The surface this binder covers has two parts: a helical patch, where leucines and a methionine sit beside an arginine, and the exposed edge of a neighbouring β-sheet. It belongs to a ferrous iron transporter FeoA-like domain-containing protein from Listeriaceae, and the binder is a 122-residue nanobody.

Target sequence: MQLNETAIGDKVRISELKLENAMLKRRLLALGCDEGCEICVKQKGLFGGPCTFETKGQYISIRQCDACAIMVERR

Starting nanobody: QVQLQESGGGLVQPGGSLRLSCAASGFTSSDYSSSWVRQAPGEGREWVSRINAGDGSIYYADSVKGRFTIARDNVKNTLYLLMDSLKSDDTAVYYCARGRYFTDTGLIVFYWGQGTQVTVSS

Residues are numbered sequentially along each chain, with no antibody numbering scheme. At the start, the nanobody's CDR3 loop lies across target M23, L24 and R27, then pairs backbone to backbone with the target strand at Y59 and S61.

Every structure and outcome here is a computer prediction, with nothing measured in a lab. Each step makes one or two replacements in the working design, the best so far, and is compared with it.

## Step 1: T105P and F110I

Following T105P and F110I, how does binding compare with that of the starting design?

Prediction: It is worse. In the starting binder, T105 rests against target M23 and L24 and makes a backbone hydrogen bond to R63, while binder F110 lies on target T52 and Y59. The variant has no reliable bound structure. Proline may constrain the loop, or isoleucine may cover less of the strand than a ring does.

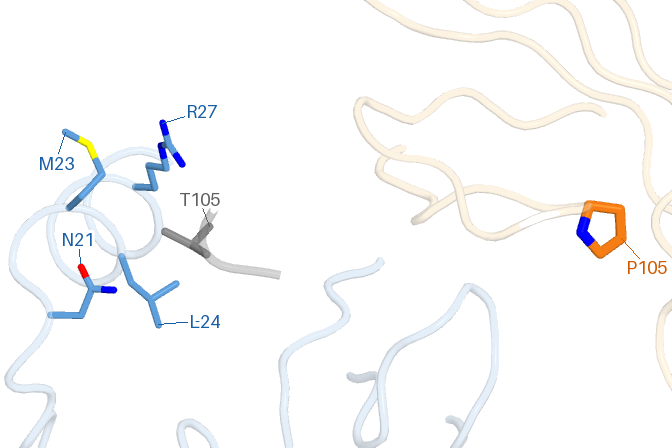
T105P laid onto the earlier pose near target N21, M23, L24 and R27, with the old side chain gray, the new one orange and target residues blue. Throughout, dashed lines are the polar contacts of just the one model drawn; the description keeps to bonds found in a majority of the models.

## Step 2: D104E and L107R

Which word fits binding with D104E and L107R: stronger or weaker?

Prediction: Weaker, by a wide margin. Binder D104 forms a salt bridge with target R27, and binder L107 nestles against target L24 and R27. Glutamate keeps the negative charge, whereas arginine brings a positive one to a greasy patch beside another arginine. That makes L107R the likelier culprit, though the replacements come together and the variant's placement is uncertain.

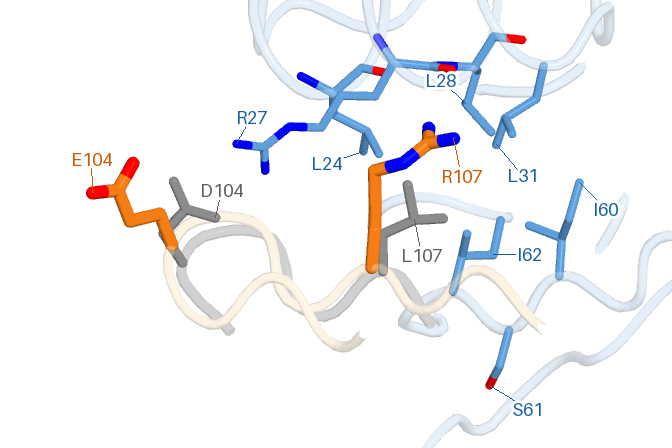
D104E and L107R laid onto the earlier pose, near target L24, R27, L28 and L31.

## Step 3: G106Y

Is the G106Y variant a weaker or stronger partner for the target?

Prediction: Much stronger, it appears. Binder G106, in CDR3, only grazes target S61, I62 and R63, while tyrosine settles against R63. Aromatic rings pair well with arginine's flat, charged end, which plausibly explains the gain. Binder I108 also picks up target G48, and binder T105 gives up its backbone hydrogen bond to target R63. G106Y joins the working design.

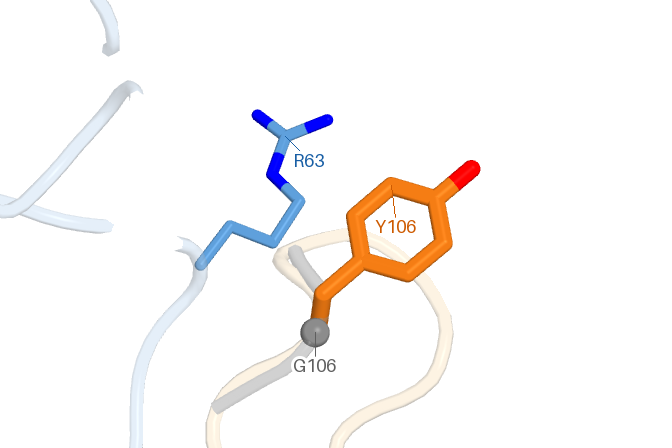
G106Y beside target R63.

## Step 4: S35T and F102Y

Suppose S35T and F102Y are introduced. What happens to binding?

Prediction: Probably little change. In the binder's CDR1, S35 brushes target F47, and threonine makes no lasting contact. At binder position 102, tyrosine leans on target R27 as phenylalanine does, suggesting that either ring serves. Binder I108 loses touch with target G48 at no evident cost. Neither replacement is kept.

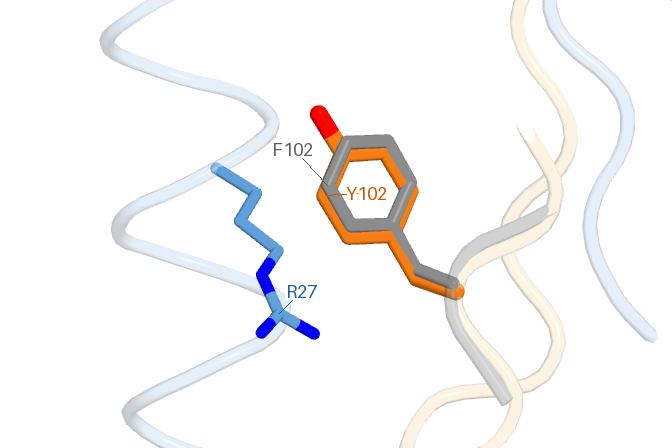
F102Y beside target R27.

## Step 5: L107R

Could L107R alone cost the binder some of its grip?

Prediction: Yes, the grip loosens sharply. With the leucine that meets target L24 and R27 replaced, no dependable bound arrangement emerges. L107R therefore does the damage without any help from D104E, probably because its charge suits neither the hydrophobic patch nor the positive R27.

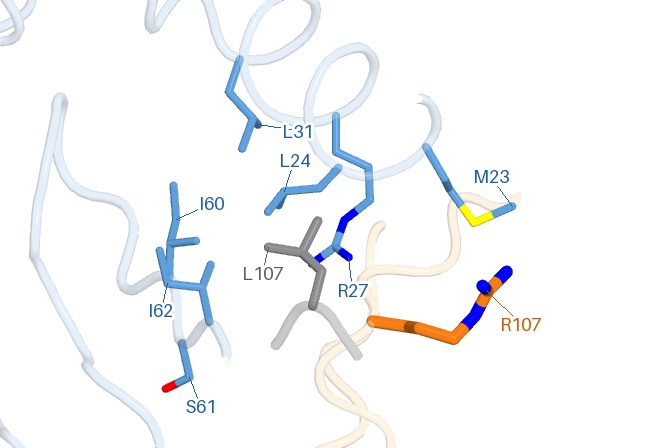
L107R among target M23, L24, R27, L31, I60 and I62.

## Step 6: F110Y

After F110Y, how does binding compare with that of the working design?

Prediction: It is far worse. Binder F110 sits among target F47, T52 and Y59. Tyrosine keeps the packing and backbone hydrogen bond with Y59 but loses the other two, suggesting that this site accommodates a hydroxyl poorly. Nearby, binder V109 gains packing against target Q58 as binder Y111 loses it, and binder I108 leaves target G48.

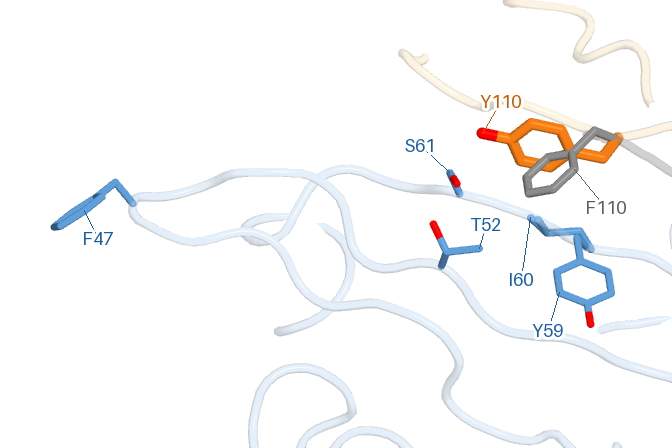
F110Y with target F47, T52 and Y59.

## Step 7: I108E

Stronger or weaker: which describes binding with I108E?

Prediction: Much weaker. Binder I108 touches target F47, G48 and S61, and its backbone hydrogen-bonds to that of S61. The glutamate variant cannot be placed with confidence. A likely problem is the cost of taking a charge out of water right beside the paired strands.

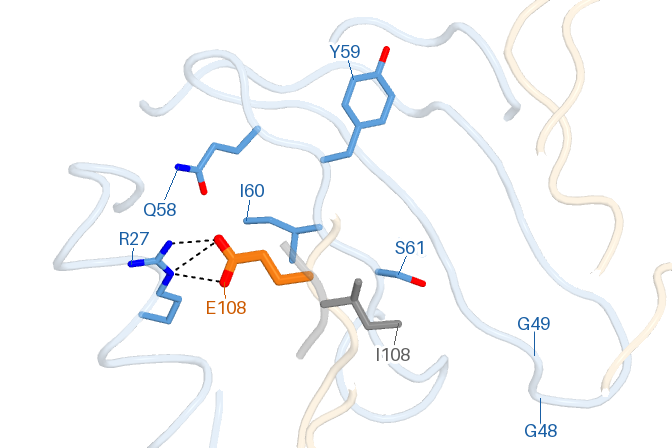
I108E near target G48, G49, Y59 and S61.

## Step 8: V109L and F110L

Do V109L and F110L make the binder a weaker or stronger partner?

Prediction: Far weaker, it seems. Binder V109 contacts target L31, and binder F110 occupies the site between target F47, T52 and Y59. Both replacements are hydrophobic, yet the variant finds no convincing fit. Shape seems to matter along this stretch, although neither replacement can be singled out.

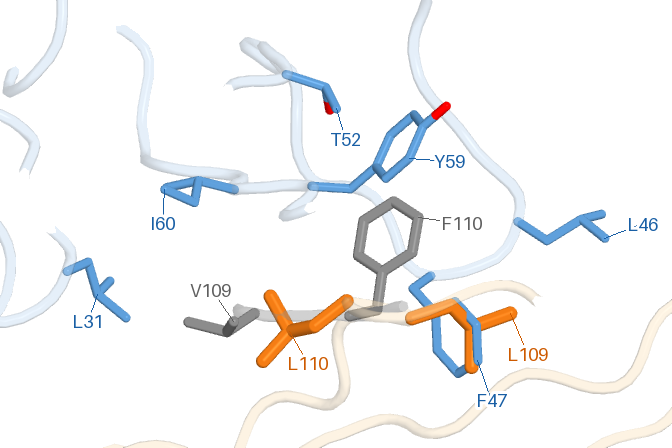
V109L and F110L laid onto the earlier pose, near target L31, F47, T52 and Y59.

## Step 9: T105V and L107N

If the binder takes on T105V and L107N, what becomes of its binding?

Prediction: It probably weakens a great deal. In the working design, T105 lies against target M23 and L24 and hydrogen-bonds to R27, while binder L107 covers target L24 and R27. Valine removes a hydroxyl, and asparagine puts a polar amide in place of a greasy side chain. Either could hurt, and the new complex is too uncertain to say which.

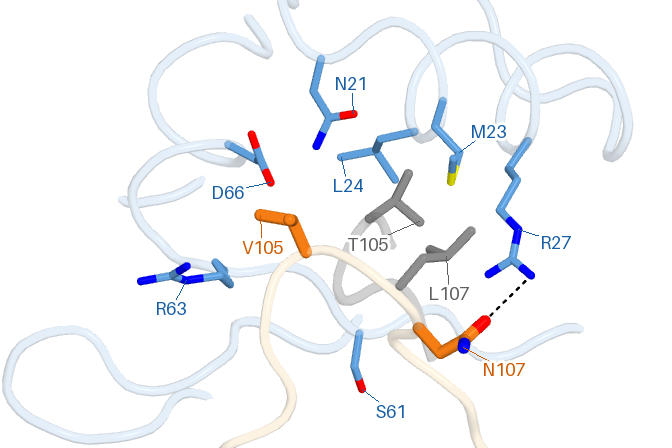
T105V and L107N near target M23, L24, R27 and S61.

## Step 10: Y106G and I108T

Could Y106G and I108T loosen the binder's hold?

Prediction: Yes, it loosens. Returning binder position 106 to glycine removes the packing against target R63, a plausible cause given step 3. Binder T108 keeps the backbone bond to target S61 but loses isoleucine's packing. Meanwhile, binder L107 gains target L28, I60 and I62, and binder T105 loses its hydrogen bond to target R27.

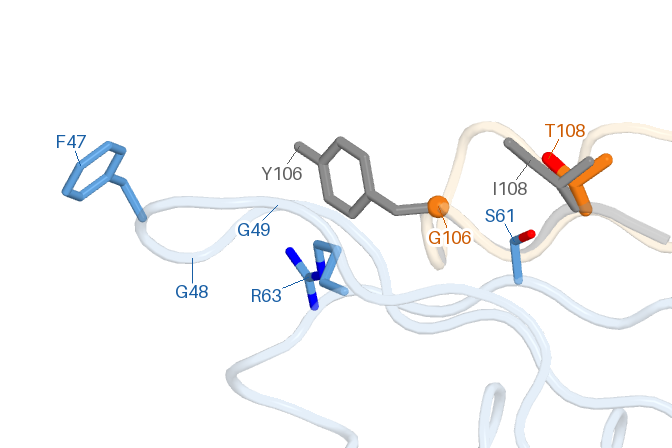
Y106G and I108T with target F47, G48, S61 and R63.

## Step 11: T105V

With T105V alone, how does binding compare with that of the working design?

Prediction: It is worse. Valine has nearly threonine's shape and still meets target M23 and L24, but the hydrogen bond to R27 is gone. Binder I108 also slips off target G48. Because that contact disappears harmlessly in step 4, the missing hydroxyl is the likelier explanation.

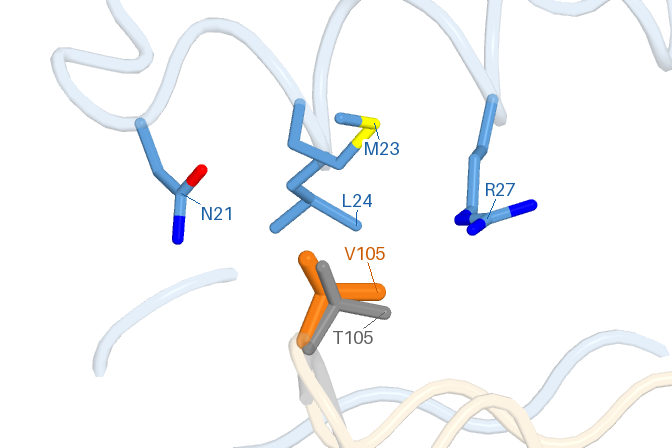
T105V beside target N21, M23, L24 and R27.

## Step 12: T105D and I108L

Which is the word for binding after T105D and I108L: stronger or weaker?

Prediction: Weaker. Binder D105 stays against target M23 and L24, hydrogen-bonds to N21 and forms a salt bridge with R27. However, binder D104 loses its own bridge to that arginine, so the new one may be only a trade. Binder L108 keeps its contacts with target S61 but lets go of F47 and G48. Either replacement could be responsible.

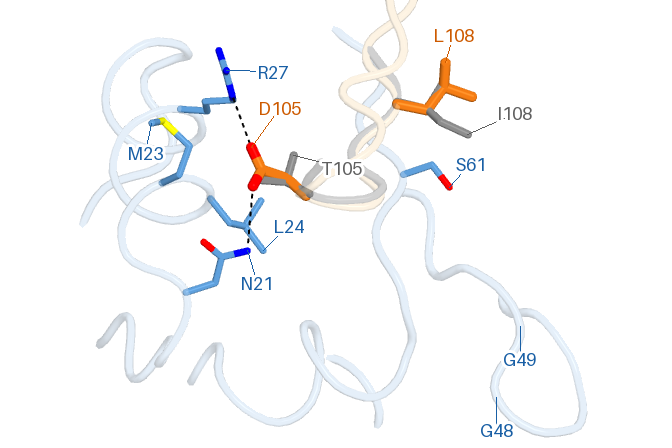
T105D and I108L with target N21, M23, L24, R27, G48 and S61.

## Step 13: L107Y

Is the binder a weaker or stronger partner with L107Y?

Prediction: Much weaker, apparently. Leucine fits against target L24 and R27, whereas tyrosine yields no trustworthy complex. Tyrosine is uncharged, so charge cannot be this position's only constraint. Like arginine, it is larger and more polar than leucine, which suggests a site suited to a compact hydrocarbon.

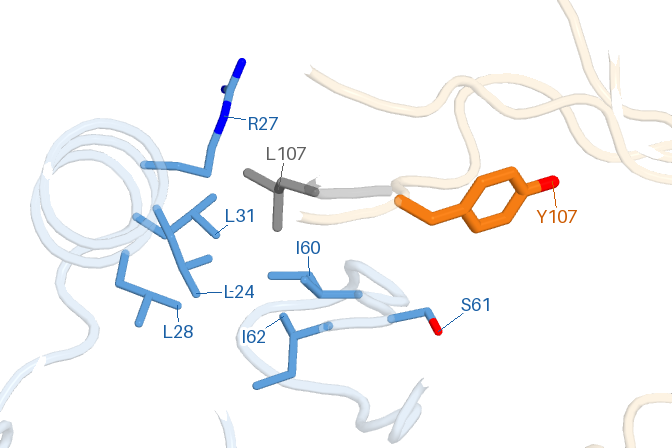
L107Y among target L24, R27, L28, L31, I60 and I62.

## Step 14: F102Q

Suppose the binder carries F102Q. What happens to binding?

Prediction: It likely becomes far weaker. Binder F102 rests on target R27, and with glutamine the binding position is unresolved. Since tyrosine is tolerated here in step 4, an aromatic face against the arginine seems to be the useful feature.

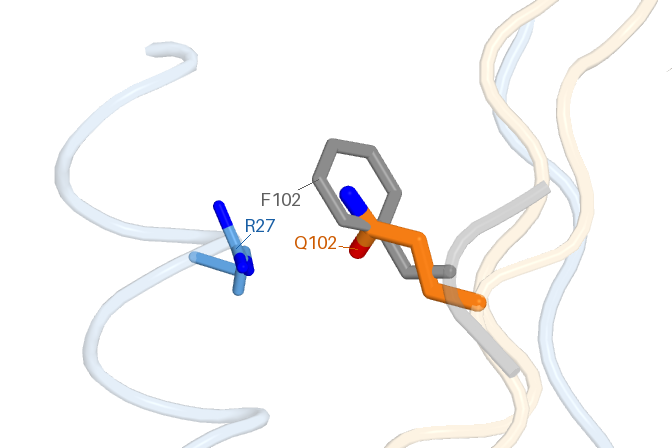
F102Q beside target R27.

## Step 15: S33G and F110Y

Might S33G and F110Y cost the binder some grip?

Prediction: Yes, a great deal. Binder S33, in CDR1, only skims target F47, while binder F110 contacts target F47, T52 and Y59. The variant's contacts cannot be read reliably. F110Y alone causes a large predicted loss in step 6, and S33G evidently does not rescue it.

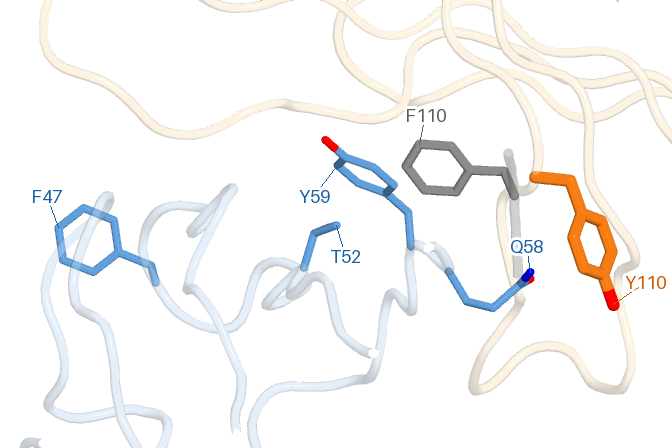
F110Y near target F47, T52, Q58 and Y59.

## Step 16: T105R

Following T105R, how does binding measure up against the working design?

Prediction: It is far worse. Threonine tucks against target M23 and L24 and hydrogen-bonds to R27. The arginine variant has no well-defined place on the target. Its long, positive side chain may crowd this spot and repel target R27.

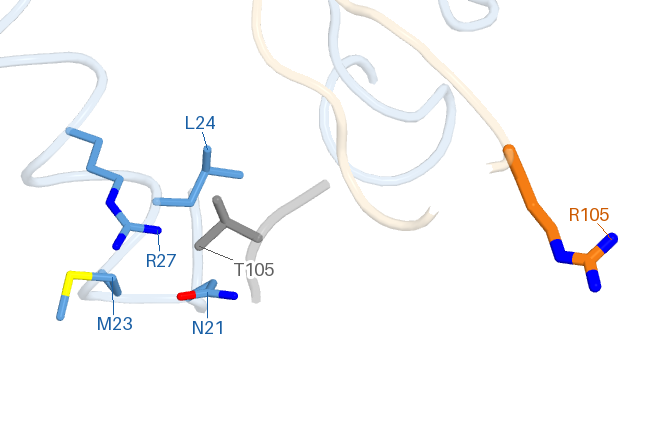
T105R laid onto the earlier pose, near target N21, M23, L24 and R27.

## Step 17: G99D and I108T

Pick the word for binding with G99D and I108T: stronger or weaker?

Prediction: Stronger. Binder G99, early in CDR3, has no consistent target contact, while aspartate reaches target F47. Binder T108 retains target G48 and the backbone bond to S61, giving up packing against F47 and S61. Binder L107 gains target L28, L31 and I60.

L107 also gains contacts alongside I108T in step 10, so the smaller threonine may let its neighbour settle deeper. Neither replacement is tested alone, however, so the credit goes to the pair. Both enter the working design.

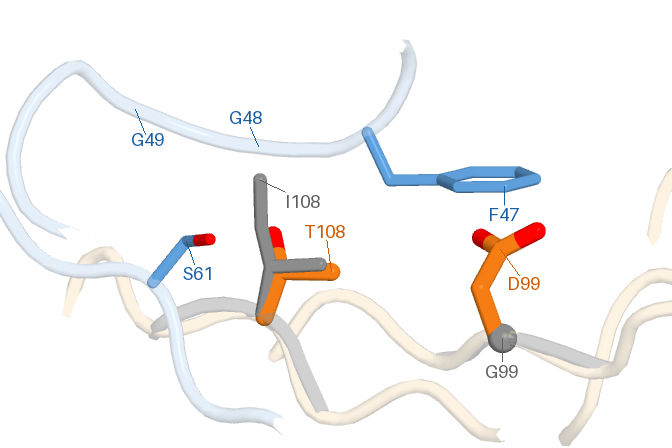
G99D and I108T with target F47, G48, G49 and S61.

## Step 18: T105M and F110W

Is the variant with T105M and F110W a weaker or stronger partner?

Prediction: Far weaker, it appears. Binder M105 keeps target M23 and L24 and adds R27. Binder W110 holds on to target F47 and Y59 and adds a hydrogen bond to S61, but loses T52. Elsewhere, binder V37 parts from target L46, and binder A97 and D99 from target F47. One or both of the bulkier side chains may be nudging the nanobody off that target loop.

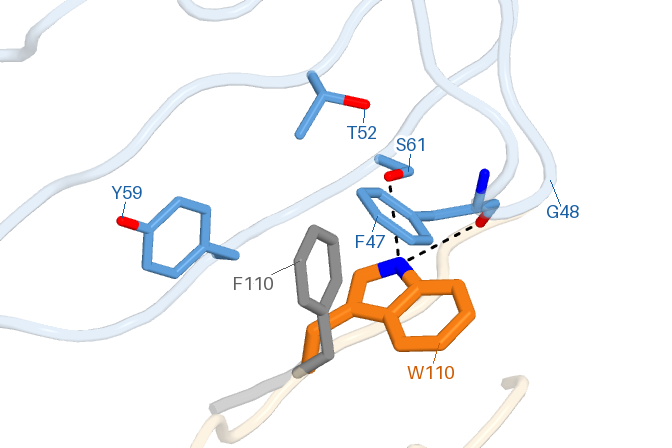
F110W with target F47, T52, Y59 and S61.

## Step 19: Y106Q and T108L

What happens to binding if Y106Q and T108L are introduced?

Prediction: It probably weakens greatly. Binder Q106 still touches target R63, though without an aromatic ring. Binder L108 keeps the backbone bond to target S61 but loses G48. In the binder's framework, V37 loses target L46, and W47 loses target L46 and F47. This hints at a wider shift, which cannot be assigned to either replacement alone.

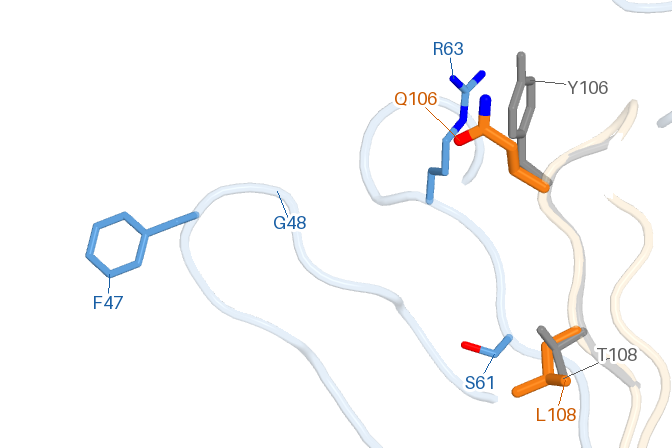
Y106Q and T108L with target F47, G48, S61 and R63.

## The resulting design

The best design overall carries G99D, G106Y and I108T. It is predicted to bind far better than the starting nanobody, with moderate confidence in the modelled interface.

Final sequence: QVQLQESGGGLVQPGGSLRLSCAASGFTSSDYSSSWVRQAPGEGREWVSRINAGDGSIYYADSVKGRFTIARDNVKNTLYLLMDSLKSDDTAVYYCARDRYFTDTYLTVFYWGQGTQVTVSS

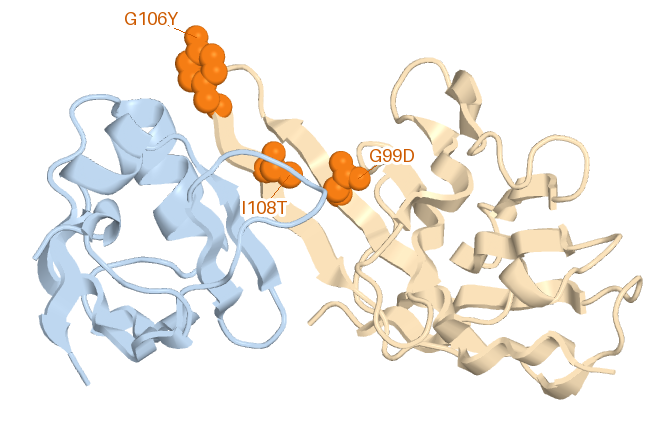
The whole final complex, with the target pale blue, the binder pale orange and the side chains from G99D, G106Y and I108T as orange spheres.

## What this target wants

The predictions favor a CDR3 that pairs its backbone with target S61 and Y59 through binder positions 108 and 110, supported by closely fitted hydrophobic side chains. Binder L107 sits among target L24, L28, L31, I60 and I62, and binder F110 among target F47, T52 and Y59. Every variant that replaces either one is predicted to bind worse, even when the change is a single hydroxyl.

At the target's arginines, the predictions favor aromatic rings: tyrosine at binder position 106 for target R63, and phenylalanine or tyrosine at binder position 102 for target R27, which also forms a salt bridge with binder D104. Small, polar threonine fares best of the residues tried at binder position 105. Binder T108 is favored together with D99, in a design where binder V37, W47, A97, D99 and W112 cover the target loop at L46 and F47.

The choices to avoid in the binder, by these predictions, are arginine at 105 or 107, glutamate at 108, tyrosine at 107 or 110, and loss of the ring at 102. New local contacts also deserve caution when they come at the expense of existing ones elsewhere in the interface.